# Binder design review: Ruegeria tetrahydrofolate dehydrogenase/cyclohydrolase

The target was the catalytic domain of tetrahydrofolate dehydrogenase/cyclohydrolase from Ruegeria.

Target sequence: MMTSRVLPESATAANRYWCHAGRNMRLAIVSIGESASNAARARAVTARASHIGMPLDQEVWGHHMSQETCRSLLQQLNCSDSIFAVLVLPDVPEHLDLTALRANLHRHKDLMRPGAWHCAGPVRPGEVNSIVDSAIAAHRFHNSKLSDPSYQSAR

Starting minibinder: SLLERLFAKLQRELRRRHPNVVLRDPRGNPILVLEEEVVEAELKPARRGVSVLEITTASGNILRIREPARRRRQ

Structure prediction before any mutation:
């Protein structure tokens, strides 16, 4: 049934969350190099984000970016209050060490989990649902830091 | 450069006001699929060796394509 399968139950709950969240903080999805697997996953997450109202920016980095440049760009995302979390897609060029790159992110901003992704195979709805759930958790944590009255008052 | 070609394509599509633009690398592989109207595109000069094409969509989302700056010896 198309109507009951277009919006899974978790997407409906996520839509309620993002309806009230505003658009001042965004998820950043990062694709490095050219990968059909990354492209498929970026499209699936982007489509779900649009559907549920989750703000999402896309970062598309060239294949020949150096490890140091990628590290520096990730650090800029890590330090930005406008970015509540970062999803670095897993299929990266061979000269890059993804584990080392992700080590630059605060734990609450890092949505990439070893068990959540497969480099091969079709995108599964559960992968996208897991990312959305993690994004909500990251957004709540990030927003609570910025909204802390003691933090805001001490400024 | 790749970003210059993509910028020129986006400027043409902005004048035509068509959604669903696909940006491709020189080999024809899709880099980014634009599924909503682009309201602004800016090709930023290289900083610290990285050039950026920044794309703003109607929903306020930002898409950034980053490339190492072209070498001066070509």
């Amino acid at each position: 049934m198309m109507t009951s399968r277009v919006l899974p139950e978790s997407a409906t709950a996520a839509n309620r969350y993002w309806c009230h969240a505003g658009r001042n903080m965004r998820l950043a999805i990062v694709s490095i190099g050219e990968s059909a697997s990354n492209a498929a996953r970026a499209r699936a997450v982007t489509a779900r984000a649009s559907h549920i109202g989750m703000p999402l920016d896309q970062e598309v980095w060239g294949h020949h970016m150096s490890q140091e440049t990628c590290r520096s760009l990730l650090q800029q995302l890590n330090c930005s209050d406008s970015i509540f979390a970062v999803l670095v897609l897993p299929d990266v060029p061979e000269h890059l060490d993804l584990t080392a790159l992700r080590a630059n992110l605060h734990r609450h901003k890092d949505l990439m989990r070893p068990g959540a992704w497969h480099c091969a195979g079709p995108v599964r709805p559960g992968e996208v649902n897991s990312i959305v759930d993690s994004a909500i958790a990251a957004h709540r944590f990030h927003n609570s830091k910025l909204s802390d009255p003691s933090y805001q008052s001490a400024r | 450069s790749l970003l210059e070609r993509l910028f020129a394509k986006l400027q043409r599509e902005l004048r035509r006001r068509h959604p669903n633009v696909v940006l491709r690398d020189p080999r024809g592989n899709p880099i980014l699929v634009l599924e909503e109207e682009v309201v602004e595109a800016e090709l930023k000069p290289a900083r610290r060796g990285v050039s950026v094409l920044e794309i703003t969509t109607a929903s306020g989302n930002i898409l950034r394509i980053r490339e190492p700056a072209r070498r001066r010896r070509q």

All structures and binding outcomes here were predicted by a model, and none was measured experimentally.

## The binder's fifth strand and its surroundings

In trial 1, R27W+R66E ranked far lower than the starting design, and the model could not place the variant with confidence. The binder's loop residue Arg27 had made no lasting contact. Its Arg66, on the fifth strand, had formed a salt bridge with target Glu59, lain against Trp61 and Leu73, and shared backbone hydrogen bonds with Val60 and Gly62. Glutamate there would face a like charge, a plausible cause, although the two swaps were not separated.

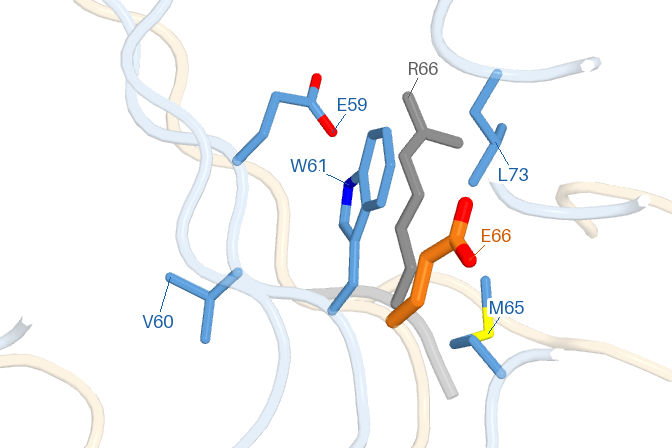
R66E overlaid on the earlier pose near target Glu59, Trp61 and Leu73, with the old side chain gray, the new one orange and target residues blue. Each close-up shows one of several predicted models, with close polar atoms joined by dashes; only those that persist from model to model count as bonds in the text.

Trial 2, I62T, left the ranking essentially unchanged. On the binder's fifth strand, threonine gave up isoleucine's packing against target Asp57 but kept the backbone hydrogen bonds to Asp57 and Gln58. The main chain seemed to matter more than the lost packing. The starting design remained the template, the best design so far on which each trial was built.

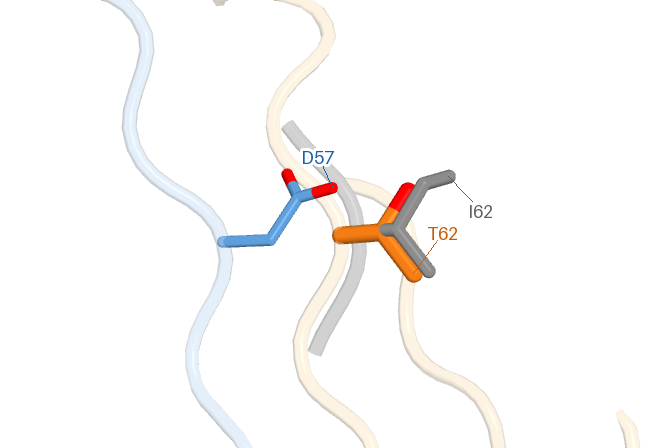
I62T beside target Asp57.

With I62T+L63V in trial 3, the modelled interface improved, and this variant became the template. Binder Thr62 behaved as before, and Val63 rested against target Gln58 just as leucine had. Since I62T alone was neutral, the gain pointed to L63V, either by itself or together with threonine. The contacts did not explain it, though valine's branched side chain generally suits a β-strand and may have steadied this one.

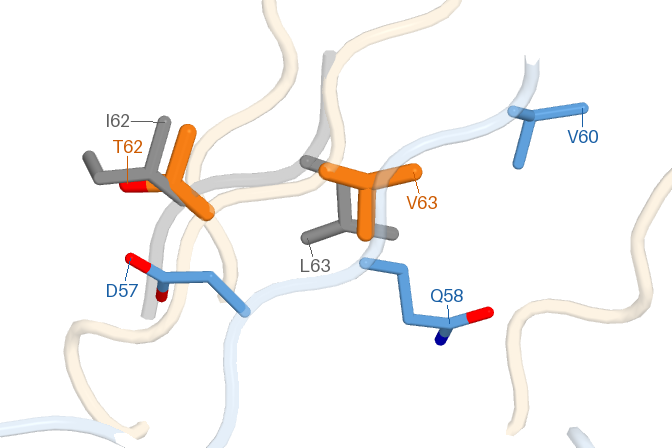
I62T+L63V with target Asp57, Gln58 and Val60.

The predicted effect of L32Y+T62N in trial 4 was negative. On the binder's second strand, Leu32 had only grazed target Gln58 and Val60, whereas tyrosine leaned on both and hydrogen-bonded to Gln58. Binder Asn62 kept the backbone bonds and added packing against target Asp57, but binder Ile65 lost its contact with target Val60. Crowding by tyrosine or asparagine's weaker strand preference could have outweighed the additions; neither swap was tested alone.

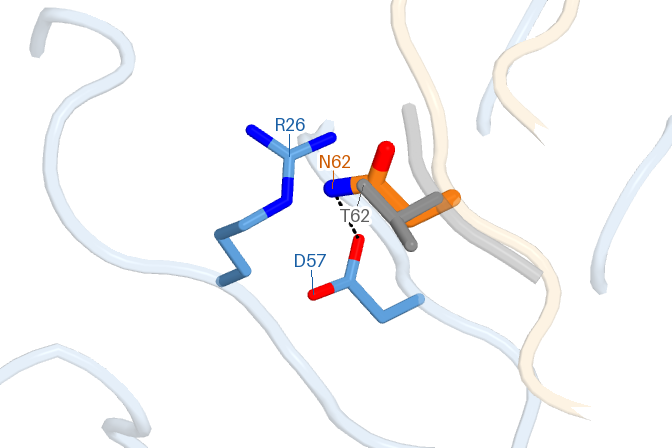
T62N near target Arg26 and Asp57.

## The loop facing target Glu34

Trial 5 introduced D25G, which ranked higher and was carried forward in the template. The binder's Asp25 had held a negative charge close to target Glu34. Glycine hardly reached that residue, but binder Arg27, Gly28 and Asn29 all gained backbone hydrogen bonds to it. Removing the side chain probably relieved repulsion and gave the loop the room or flexibility to settle around the glutamate.

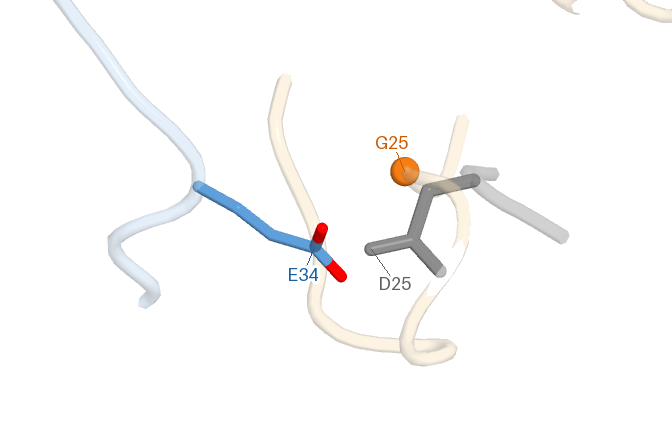
D25G beside target Glu34.

## The margins of the interface

A41V+P68R, in trial 6, made no appreciable difference to predicted binding and was not kept. Binder position 41, on the third strand, had no stable target contact as alanine or valine. At the end of the fifth strand, Pro68 had sat against target His64 and Met65, which arginine merely brushed. That packing appeared to be dispensable.

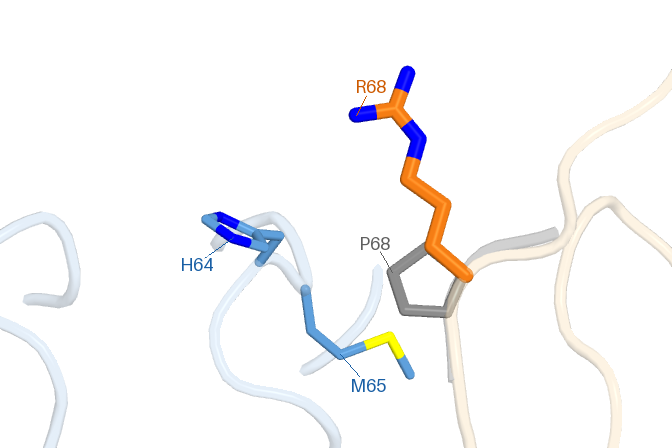
P68R near target His64 and Met65.

In trial 7, L14A+V39F ranked level with the template. Alanine in the binder's first helix lost Leu14's contact with target Met2. On the third strand, Val39 had lightly touched target Met2 and Ser4, and phenylalanine found no lasting partner. The target's N-terminal residues seemed to offer little through these positions.

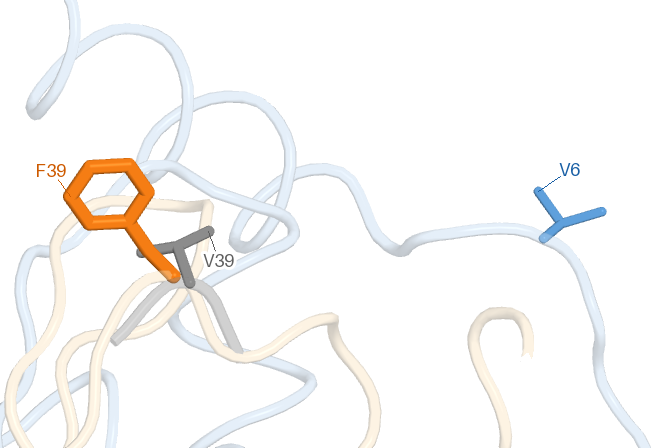
V39F near target Val6.

Trial 8, A41P, was neutral by the score. Neither residue at this binder position engaged the target. Proline often disrupts strands, but the model tolerated it at this spot away from the interface.

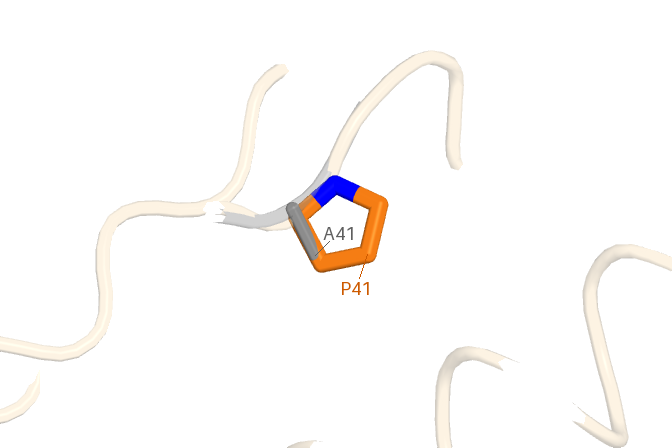
A41P, with no target residue close enough to be drawn.

The V39S variant of trial 9 was about as likely to bind as the template, by the model. Serine dropped the faint contacts of binder Val39 with target Met2 and Ser4. With a small polar residue faring like valine, the position appeared to contribute little.

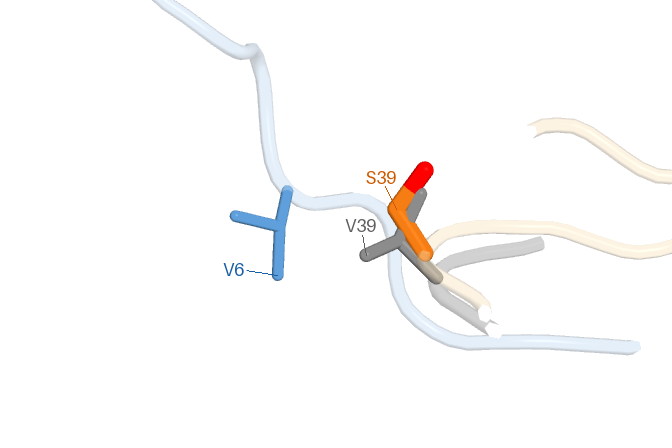
V39S near target Val6.

## Side chains around target Glu34 and Glu59

With G25K in trial 10, the modelled interface deteriorated. Unlike glycine, the binder's Lys25 pressed against target Glu34 and formed a salt bridge with it, while binder Ser59 and Asn61 gained hydrogen bonds to target Arg23. However, the backbone bonds from binder Arg27, Gly28 and Asn29 to Glu34 disappeared. Even a complementary charge apparently could not repay the loss of that arrangement, suggesting that glycine had done more than remove repulsion.

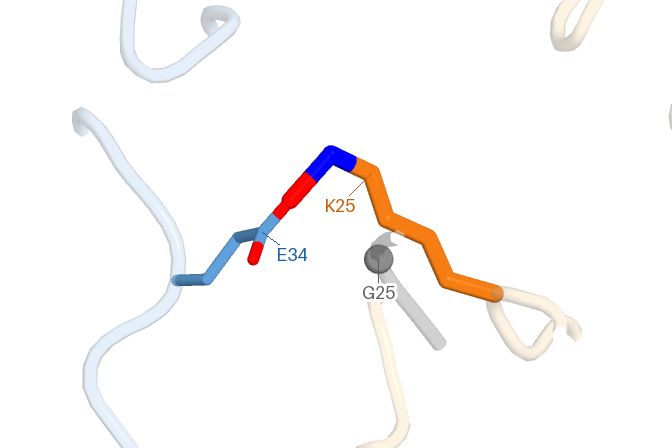
G25K beside target Glu34.

Trial 11, R27L, had no clear predicted effect, and the template stayed. Leucine preserved both the backbone hydrogen bond and the packing that binder Arg27 had with target Glu34. This loop position evidently worked without a positive charge.

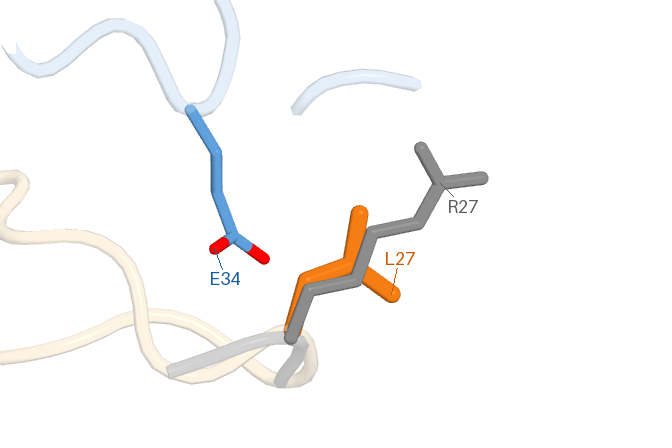
R27L beside target Glu34.

R64K neither raised nor lowered the ranking appreciably in trial 12. On the binder's fifth strand, lysine lost arginine's salt bridge with target Glu59, yet still lay along that residue and kept the backbone bonds with Gln58 and Val60. The strand pairing appeared to count for more than this particular salt bridge.

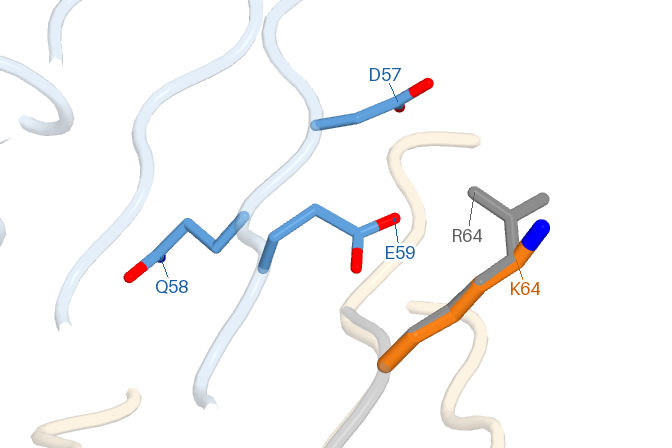
R64K with target Asp57, Gln58 and Glu59.

## The helix, the loops and the strand pairing

For L14F in trial 13, the predicted effect was negligible. The larger helix residue did not retain binder Leu14's contact with target Met2. Elsewhere, binder Pro26 came to rest against target Glu34 while Gly28 lost its backbone bond to it. The loop therefore seemed to tolerate a small rearrangement as long as Arg27 and Asn29 stayed bonded.

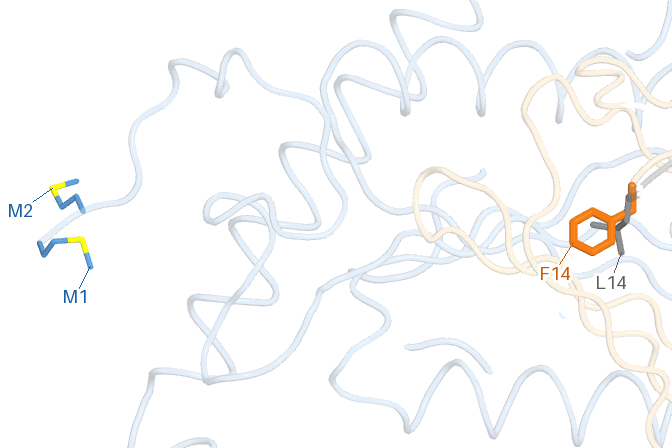
L14F near target Met1 and Met2.

Trial 14 combined N29I+E35D and ranked about the same as the template, which was retained. Binder Ile29 kept asparagine's backbone bond and packing with target Glu34 and also reached Ser35 and Ala36. In another binder loop, the shorter Asp35 held the salt bridge with target Arg43 but lost glutamate's packing against it. Binder Arg64 gained a salt bridge with target Asp57, and Pro26 again met target Glu34 as Gly28 let go. These shifts may have been minor or may have cancelled out.

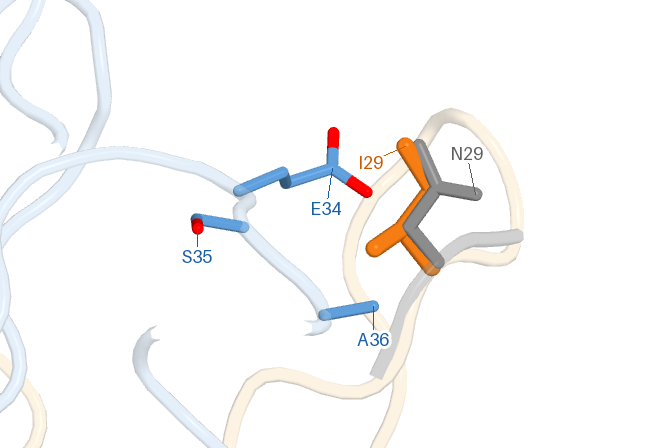
N29I alongside target Glu34, Ser35 and Ala36.

E35Q+R64P, in trial 15, was far inferior by the score, and its position on the target could not be predicted reliably. Glutamine removed the charge behind binder Glu35's salt bridge with target Arg43. Proline lacks the backbone NH that binder Arg64 had contributed to its pairing with target Gln58 and Val60. Broken strand pairing was a likely cause, and would fit the tolerance of lysine there, but the blame could not be assigned to either swap alone.

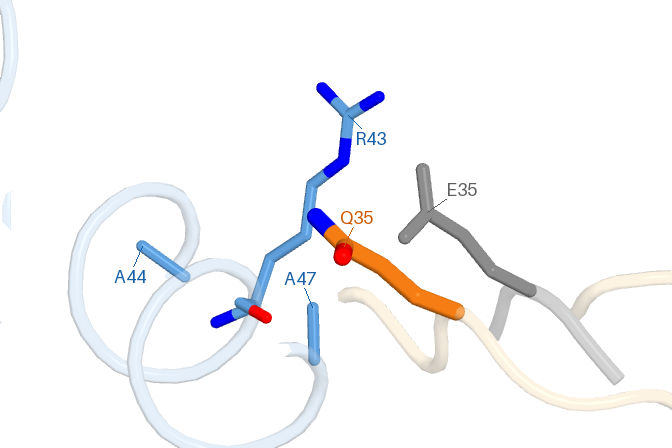
E35Q overlaid on the earlier pose, near target Arg43, Ala44 and Ala47.

Trial 16, P30F, made the design less likely to bind, by the model. The binder's loop residue Pro30 had only skimmed target Ser35, Ala36 and Ala39. Phenylalanine settled against target Val60 instead, and the pose shifted. Binder Asn29 left target Glu34 to hydrogen-bond with the backbone of His63, and binder Arg27 also lost its bond to Glu34. A new salt bridge between binder Arg64 and target Asp57 did not make up the difference. Proline had probably helped shape the loop despite its slight contact.

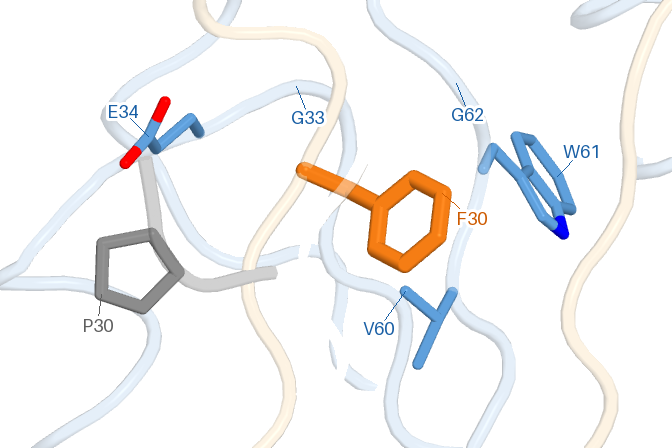
P30F with the old binder overlaid on the new pose, near target Glu34, Val60 and Trp61.

In trial 17, G25H+G60W ranked lower than the template. Binder His25 lay against target Glu34 and hydrogen-bonded to it. Trp60, on the binder's fifth strand, made a backbone bond to target Arg26, where glycine had no persistent contact. As with Lys25, the backbone bonds from binder residues 27 to 29 to target Glu34 vanished. That parallel suggested the side chain at position 25 was again responsible, although tryptophan may have contributed.

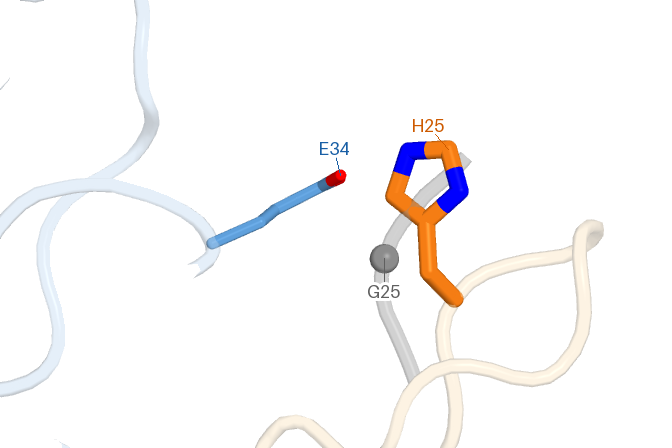
G25H beside target Glu34.

## The resulting complex

The best design overall was the template from trial 5, carrying D25G+I62T+L63V. It ranked higher than the starting design, and its interface was predicted with confidence.

Final sequence: SLLERLFAKLQRELRRRHPNVVLRGPRGNPILVLEEEVVEAELKPARRGVSVLEITTASGNTVRIREPARRRRQ

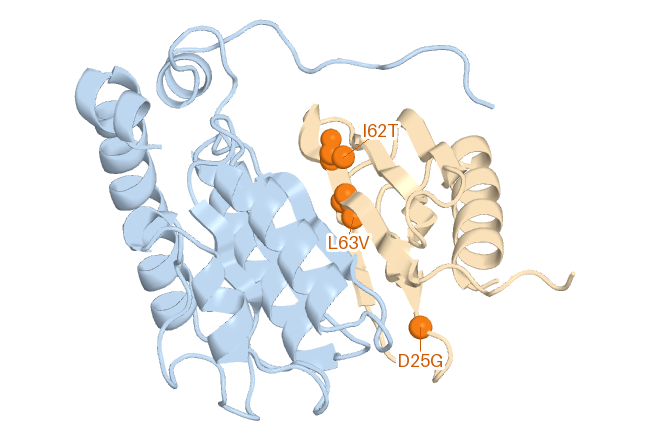
The whole final complex, with the target pale blue, the binder pale orange and the side chains that differ from the start as orange spheres.

## What this target wants from a binder

The predictions favored a binder strand paired with the target segment from Leu56 to Gly62, with backbone bonds carried by binder positions 62, 64 and 66. Threonine at 62 with valine at 63 suited this strand, and position 64 accepted arginine or lysine. Binder Arg66 complemented target Glu59 while covering Trp61 and Leu73. Binder Ile31 and Ile65 supplied hydrophobic contact with target Val60, as Val50 did with target Met65, though these were never varied.

At target Glu34, the model preferred backbone hydrogen bonds from binder residues 27 to 29, supported by glycine at 25 and proline at 30. Positions 27 and 29 accepted aliphatic side chains. An acidic residue at binder position 35, glutamate or aspartate, maintained the salt bridge with target Arg43. Binder positions 14, 39, 41 and 68 were indifferent to the swaps tried.

The predictions argued against aspartate, lysine and probably histidine at binder position 25, and against phenylalanine at 30. Proline at 64 and a negative charge at 66 looked especially risky, although each was tested only alongside another swap. Added side-chain contacts were not favored when they came at the cost of the backbone bonds to target Glu34.